Substitutions in an antibody against a Parcubacteria response regulator domain

A lysine flanked by two aspartates on one face of a helix marks the site on this target, a response regulatory domain-containing protein from the Parcubacteria group. The binder was an antibody Fv. All structures were computed, as was every judgment of whether a substitution strengthened, weakened or maintained binding.

Target: MNSKPLVLIVDDEPEMLDIYGTVLRQAGFDVVLARDGQEGIGVAKKTHPDLILMDIKMPVLDGMDATMKLKSDEATRDIKVVFLTAFGDPEVDKKVAHAYGAIDFVKKGATSLDEFARLVGGYIAKGDVGNAPTPS

Starting design: VH: QVQLVQSGAEVKKPGSSVKVSCKAFGGNVIVPAISWVRQAPGQGLEWMGRIVPVFGIINYAQKFQGRVTLIADKSTNTAYMELSSLRSEDTAVYYCAGLYRPDGTGLQDIWGQGTMVTVSS VL: DIQMTQSPSSLSASVGDRVTITCRASQGIDKYLAWYQQKPEKAPKSLIYAASNLQSGVPSRFSGSGSGTDFTLTISSLQPEDFATYYCQQNLQHPFTFGGGTKVEIK

Folding the sequences together gives this model.
Amino acid sequence: MNSKPLVLIVDDEPEMLDIYGTVLRQAGFDVVLARDGQEGIGVAKKTHPDLILMDIKMPVLDGMDATMKLKSDEATRDIKVVFLTAFGDPEVDKKVAHAYGAIDFVKKGATSLDEFARLVGGYIAKGDVGNAPTPS
Amino acid sequence: QVQLVQSGAEVKKPGSSVKVSCKAFGGNVIVPAISWVRQAPGQGLEWMGRIVPVFGIINYAQKFQGRVTLIADKSTNTAYMELSSLRSEDTAVYYCAGLYRPDGTGLQDIWGQGTMVTVSS
Amino acid sequence: DIQMTQSPSSLSASVGDRVTITCRASQGIDKYLAWYQQKPEKAPKSLIYAASNLQSGVPSRFSGSGSGTDFTLTISSLQPEDFATYYCQQNLQHPFTFGGGTKVEIK
């Protein structure tokens, strides 16, 4: 049996790291944390997680920059990325996520914590590696 | 394919402002980020800032903070760079540059043709 | 800000020569380094991203190497269309600074 799936959560708000980290650990995931996009890249290279939950708006290096960098590097290009959005952000779809190199967006607080853990499991089980084809 | 087309050359007086447009054509492709780069005559390239249109995330080089404003109009696929309090040293060609993912595997960059802004006393 | 130092600032070379251009960052930038080619009165064109990855459509005579602070662009056999100015740019952190450029001229 393979080890637990590993999730990296990148968010500059300690409360979000604590809440989502606790929920995912209780749901059977290993979790590593980072507090900005630059730290997130470093942790991703070191641990090679199965999925990155990437906050968009962060100081130092935002989630869009961080994701584009991860996808430009062969060492991390295959790691799946899902963006976390906040209330008040635009409604977006998978096509927009794919343009930035991620597989989807998830709005923070829009789902129950149990549903959040199931979404994370679903993303890890998918065949896509975050470089889904764009329209020609 | 994606193409970036910039507004035409401008001659400006010191102290005024300029607004350069950068329109994306090629309808099926999202350009995730637009950067602005300038080049004074006979000089190298200078990064000014970047906008992520979907979220309006903007980063400015410190040198231009307070004088440059980046704007995106998603409905027209047009980005704008506005530079205020113009000085003679702002005479340069201004480029917009975008990144896009034509097939989901790699990034390509696209540059506009450049816009000459001349600031004359 | 991360300073990018290119050398040489200019060089003269003949068709068929091997040309090497270097770029040094003032601090570690991992592999987050791009190379651009610019011909007179034209916009820059991307050649290489992430230090060593060739952009689509760029001839294989171009190659990039390096990580950390020291990077190299190599043209293995210079062609007439390669006479241009070359720039490096770091894109680890804002501002995404450029090197000063290297002008490659016909001898």

Antibody residues are marked HC (heavy chain) or LC (light chain) and numbered sequentially along each chain; unmarked residues belong to the target. Each round was compared with the working design, the best so far.

Round 1 changed HC Ile57 to Asn, HC Arg101 to Pro, LC Asn91 to Asp and LC His94 to Tyr. The old residues had touched Lys57, Ala99, Lys69 and Asp65, respectively. The variant ranked better and became the working design. In a shifted pose, LC Tyr94 in CDR-L3 packed against Val60 and Leu61, paired backbones with Val60, and hydrogen-bonded to Asp62 and Asp65. HC Asn57 also bonded to Asp62, LC Asp91 kept the backbone bond to Lys69, and HC Pro101 made no lasting contact. Hydrogen-bond donors plausibly suited the aspartates, though no substitution could be credited alone.

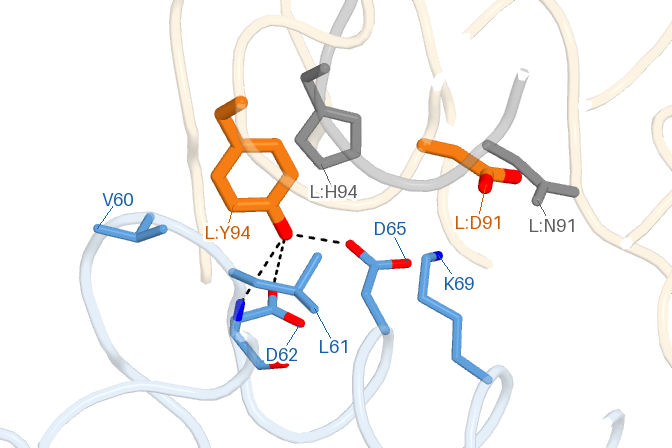
LC His94 to Tyr and LC Asn91 to Asp near Val60, Leu61, Asp62, Asp65 and Lys69, with old side chains gray, new ones orange and target residues blue. These views use one predicted model apiece and draw its polar contacts as dashes; the text goes by what most predictions agree on, which may be fewer bonds.

Round 2 changed LC Asp91 to Ser, LC Leu92 to Phe and LC Tyr94 to Glu, at positions contacting Lys69, Gln38 and the Val60–Asp65 stretch. The result was expected to be a much weaker binder. The pose moved, and although the first two positions kept their partners, LC Glu94 lost the tyrosine's contacts and lay near Asp65, probably repelling it.

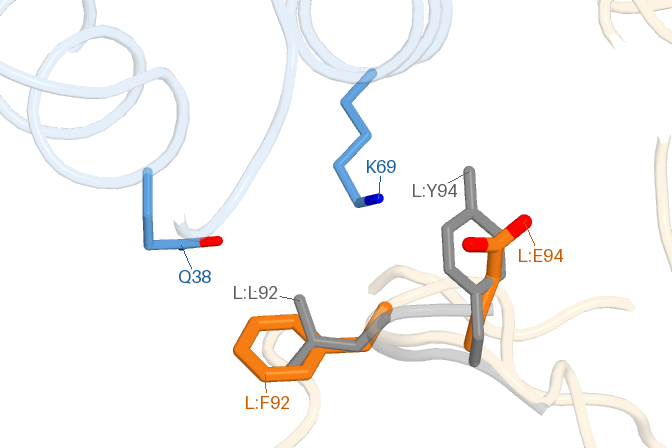
LC Tyr94 to Glu and LC Leu92 to Phe with Gln38 and Lys69, the old binder overlaid on the new pose.

Round 3 changed only LC Tyr94 to Phe, removing the hydroxyl from the residue bonded to Asp62 and Asp65. It ranked worse. The ring still packed on Val60 and Leu61 and the backbone pairing survived, but the bonds to both aspartates disappeared, suggesting that the hydroxyl itself contributed.

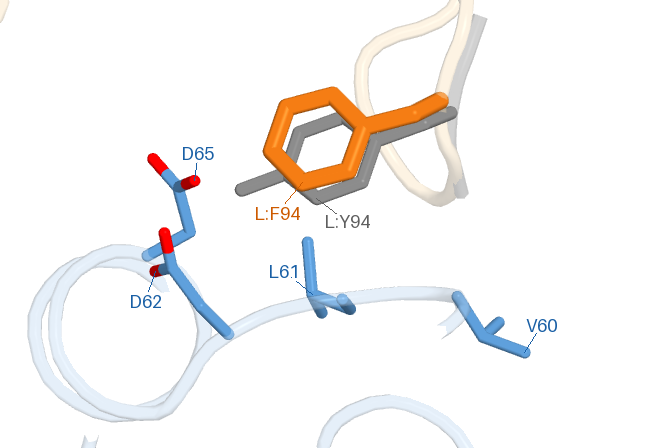
LC Tyr94 to Phe beside Val60, Leu61, Asp62 and Asp65.

Round 4 changed HC Leu99 to Lys, LC Tyr32 to Trp and LC Leu92 to Val. The originals had rested against Met68, Ile41 with Lys69, and Gln38, respectively. Expected to be a stronger binder, this variant became the working design. All three positions kept their partners, while LC Val92 added Lys69, LC Asp91 formed a salt bridge with it, and HC Pro101 reached Ala99 and Tyr100. A broader ring and a compact valine may have fitted better around the lysine.

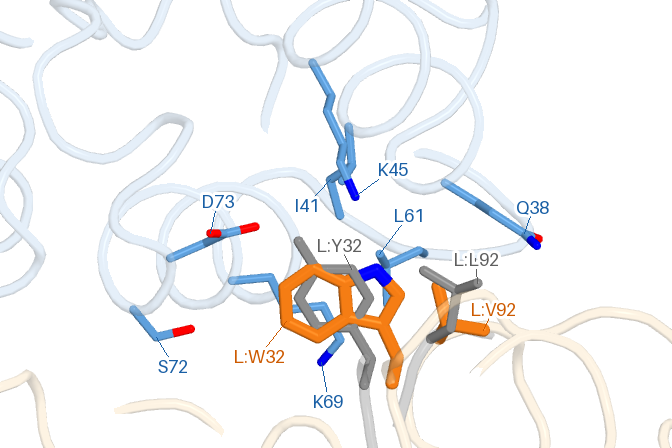
LC Tyr32 to Trp and LC Leu92 to Val near Gln38, Ile41, Lys69 and Asp73.

In round 5, HC Arg50 to His altered a CDR-H2 residue that formed a salt bridge with Asp65. The design ranked worse. Histidine hydrogen-bonded to Asp62 instead, but this shorter, mostly neutral side chain apparently could not compensate for the lost charge pair.

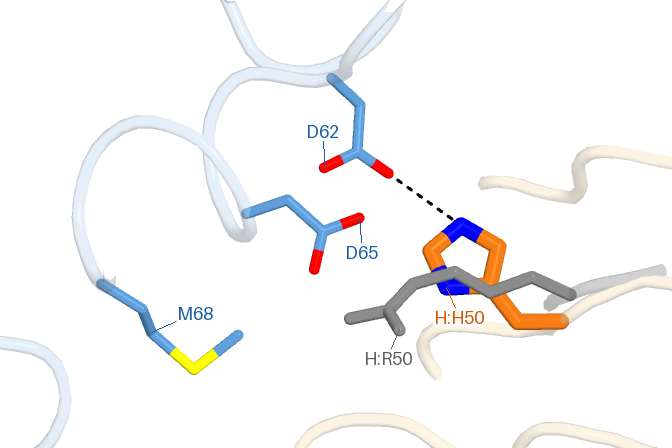
HC Arg50 to His near Asp62, Asp65 and Met68.

Round 6 changed HC Pro32 to Met, where CDR-H1 leaned on Tyr100. This ranked better and was carried forward. Methionine only grazed Tyr100, so its own contacts did not explain the gain. HC Val31 now met Val96, and HC Val54 moved from Val96 to Val92; removing the rigid proline may have let the loops settle differently.

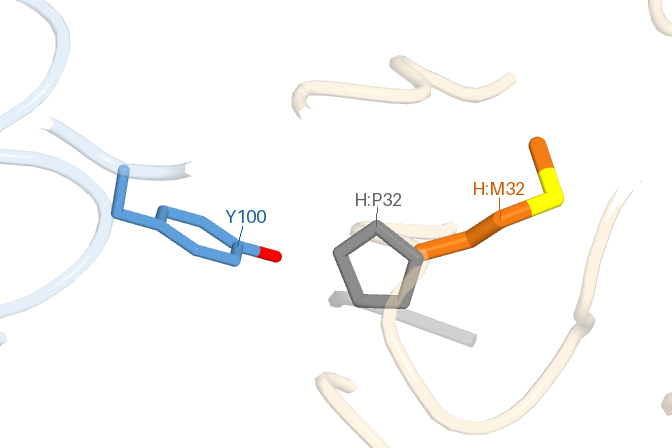
HC Pro32 to Met beside Tyr100.

Round 7 changed LC Asp91 to Pro at a position holding Lys69 through both a backbone hydrogen bond and a salt bridge. A much weaker binder was expected, and the complex could not be modelled reliably. Proline removed the charge and may also have distorted CDR-L3.

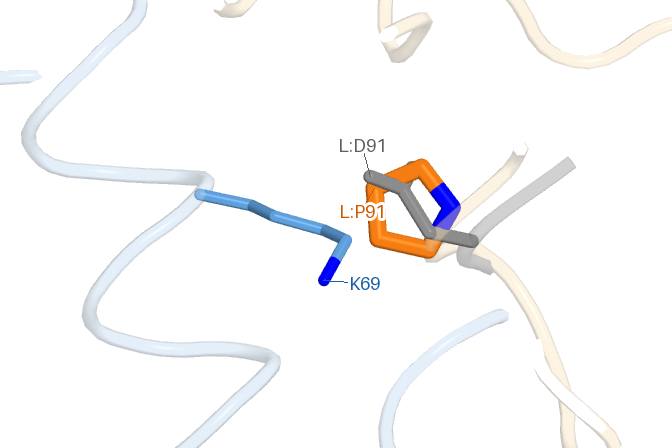
LC Asp91 to Pro, shown with Lys69.

Round 8 changed HC Pro102 to Val, HC Leu107 to Arg and LC Phe96 to Arg, replacing residues packed on Ala99, Met68 with Ser72, and Leu61. The combination ranked far worse. HC Val102 scarcely reached Ala99, and HC Arg107 sat near Arg77. LC Arg96 gained a salt bridge to Asp65 but approached Lys69. Lost nonpolar packing and like-charge repulsion probably outweighed the new bridge.

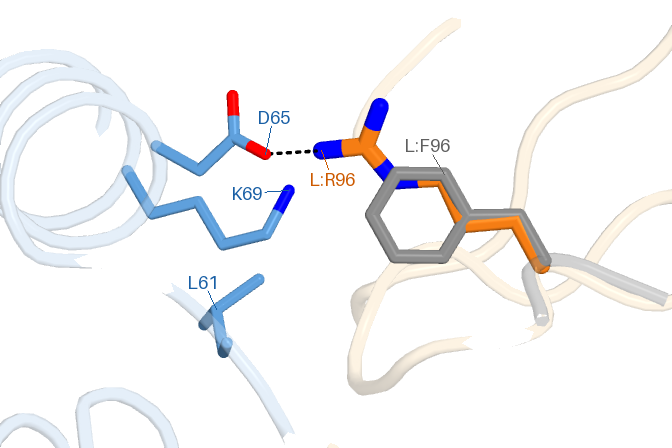
LC Phe96 to Arg near Leu61, Asp65 and Lys69.

Round 9 changed HC Gly56 to Asn, HC Pro101 to Glu, HC Gly106 to Asn and LC Tyr94 to Trp. The glycines had made little or no contact, the proline had touched Ala99 and Tyr100, and the tyrosine had spanned Val60 to Asp65. This variant was expected to be a far weaker binder. HC Asn56 gained a backbone bond to Lys57, but HC Glu101 lost Tyr100, and LC Trp94 lost Leu61 and the hydrogen bonds to both aspartates. The missing hydroxyl was again a plausible contributor.

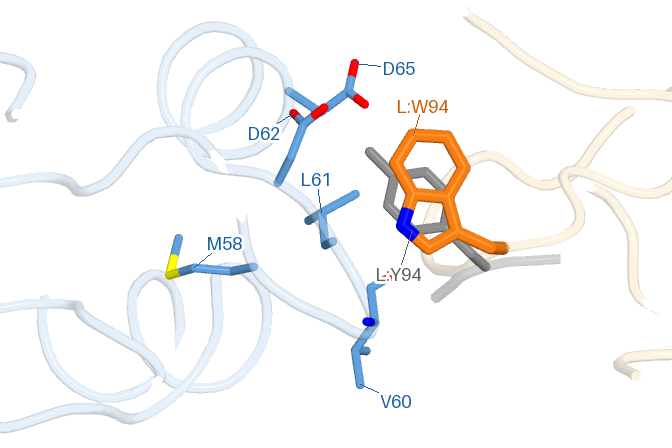
LC Tyr94 to Trp near Val60, Leu61, Asp62 and Asp65.

Round 10 changed HC Val54 to Tyr, HC Gly106 to Asp, LC Trp32 to Asp and LC Tyr94 to Thr. The valine had touched Val92, the glycine nothing consistently, the tryptophan Ile41 and Lys69, and the tyrosine Val60 through Asp65. The design ranked far worse, and its placement was too uncertain to assign contacts. Removing two interface rings together may have been responsible.

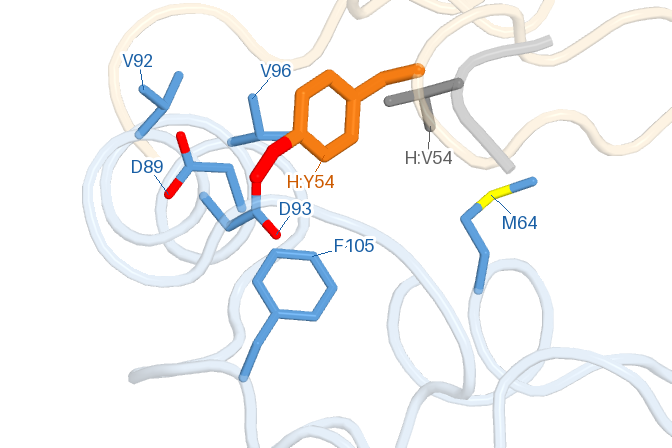
HC Val54 to Tyr, shown with Met64, Asp89, Val92, Val96 and Phe105.

Round 11 changed HC Asn57 to Leu, LC Val92 to Phe and LC Tyr94 to Ser. The asparagine had bonded to Asp62, the valine had touched Gln38 and Lys69, and the tyrosine had held its usual partners. The prediction was a much weaker binder. In a shifted pose, HC Leu57 packed more widely, including on Ile56 and Met64, but lost the hydrogen bond. LC Phe92 only brushed Lys69, and LC Ser94, probably too short, made no sustained contact. HC Phe55 also lost Lys57, Thr85 and Asp89.

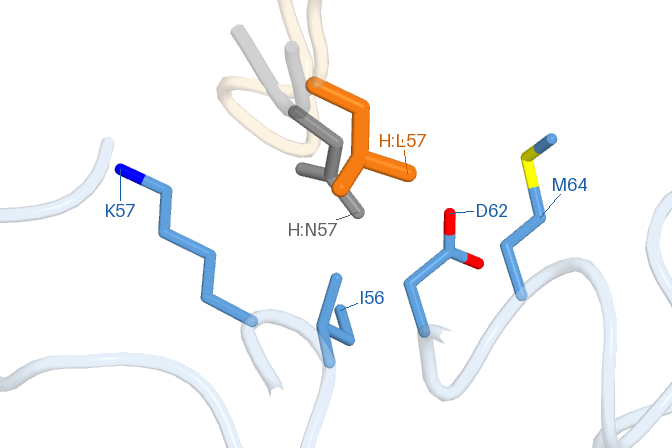
HC Asn57 to Leu near Ile56, Lys57, Asp62 and Met64.

Round 12 changed HC Asn57 to Asp, HC Gly106 to Lys, HC Leu107 to Ile and LC Asp91 to Gln. The glycine had lacked a partner, while the others had contacted Asp62, Met68 with Ser72, and Lys69. The variant ranked far worse. The pose shifted, HC Asp57 faced the like charge of Asp62, HC Ile107 lost its packing, and LC Gln91 could form no salt bridge. HC Phe55 shed the same contacts as before. Any of these changes could have contributed.

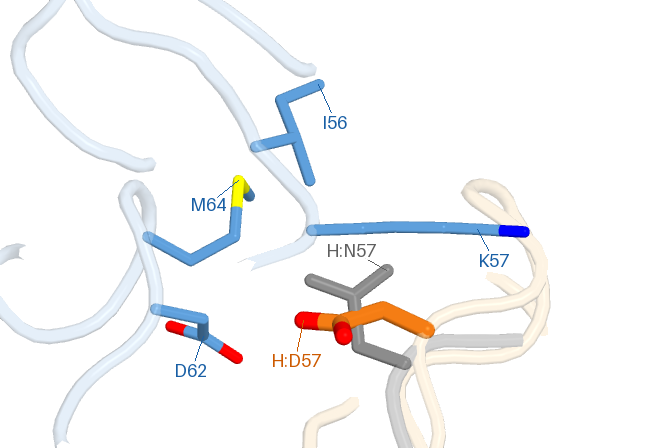
HC Asn57 to Asp near Ile56, Lys57, Asp62 and Met64.

Round 13 changed HC Ala33 to Val, at a CDR-H1 position just within reach of Met68 and Tyr100. It ranked about the same and was not retained. Valine packed on both residues, so there seemed to be room for it, but the added contact brought no evident benefit.

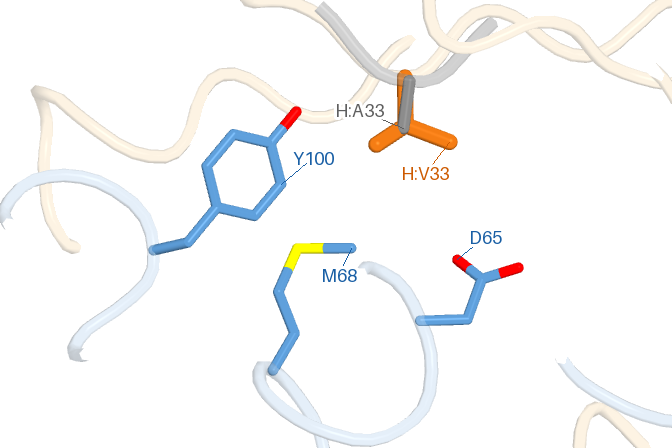
HC Ala33 to Val near Asp65, Met68 and Tyr100.

Round 14 changed HC Met32 to Tyr, HC Asn57 to Ile and HC Leu107 to Phe. These residues had grazed Tyr100, bonded to Asp62, and packed on Met68 and Ser72, respectively. The design was expected to be a weaker binder. HC Tyr32 added no contact, HC Phe107 lost Ser72, and HC Ile57 traded the hydrogen bond for packing on Ile56. HC Phe55 again lost Lys57, Thr85 and Asp89, hinting that the asparagine helped position it in this background.

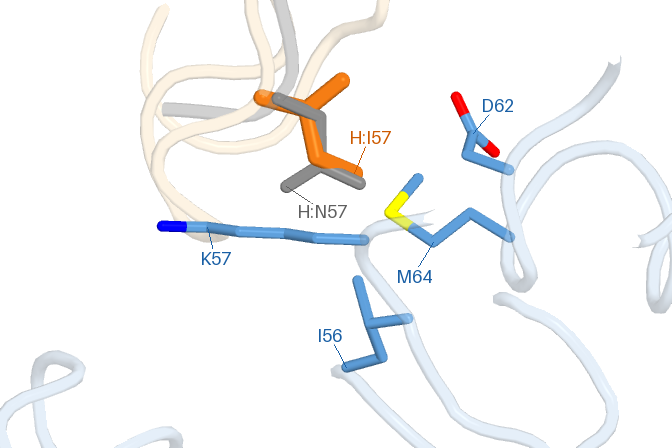
HC Asn57 to Ile near Ile56, Lys57, Asp62 and Met64.

The best design overall came from round 6 and included the substitutions of rounds 1 and 4. It ranked far better than the start, with a confidently predicted interface.

Final design: VH: QVQLVQSGAEVKKPGSSVKVSCKAFGGNVIVMAISWVRQAPGQGLEWMGRIVPVFGNINYAQKFQGRVTLIADKSTNTAYMELSSLRSEDTAVYYCAGKYPPDGTGLQDIWGQGTMVTVSS VL: DIQMTQSPSSLSASVGDRVTITCRASQGIDKWLAWYQQKPEKAPKSLIYAASNLQSGVPSRFSGSGSGTDFTLTISSLQPEDFATYYCQQDVQYPFTFGGGTKVEIK

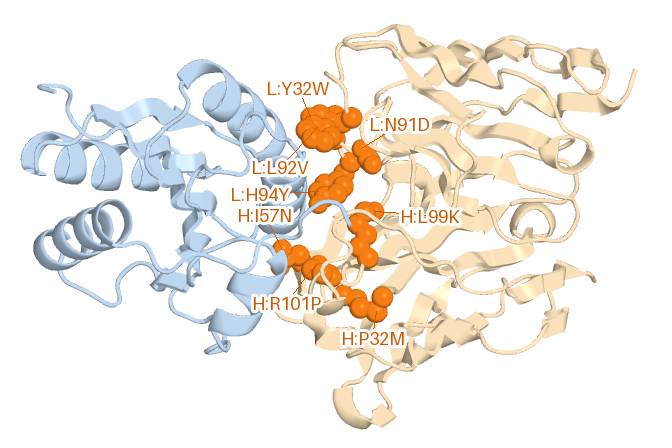
The final complex, with the target pale blue, the binder pale orange and side chains differing from the start as orange spheres.

For this target, the predictions favored hydrogen-bond donors and a positive charge facing Asp62 and Asp65: LC Tyr94, with both ring and hydroxyl, HC Arg50 and HC Asn57. Around Lys69 they favored acidic LC Asp91, aromatic LC Trp32 and compact LC Val92, with LC Lys31 pairing with Asp73. Nonpolar packing came from HC Phe55 against Ile56, Met64 and Phe105, HC Leu107 on Met68, LC Phe96 on Leu61, and the CDR-H3 prolines on Ala99. Methionine was preferred to proline at HC position 32. The predictions disfavored proline at LC position 91 and, with less certainty because substitutions were combined, acids facing the aspartates, arginines near Lys69 or Arg77, and trading hydrogen bonds to Asp62 for extra packing.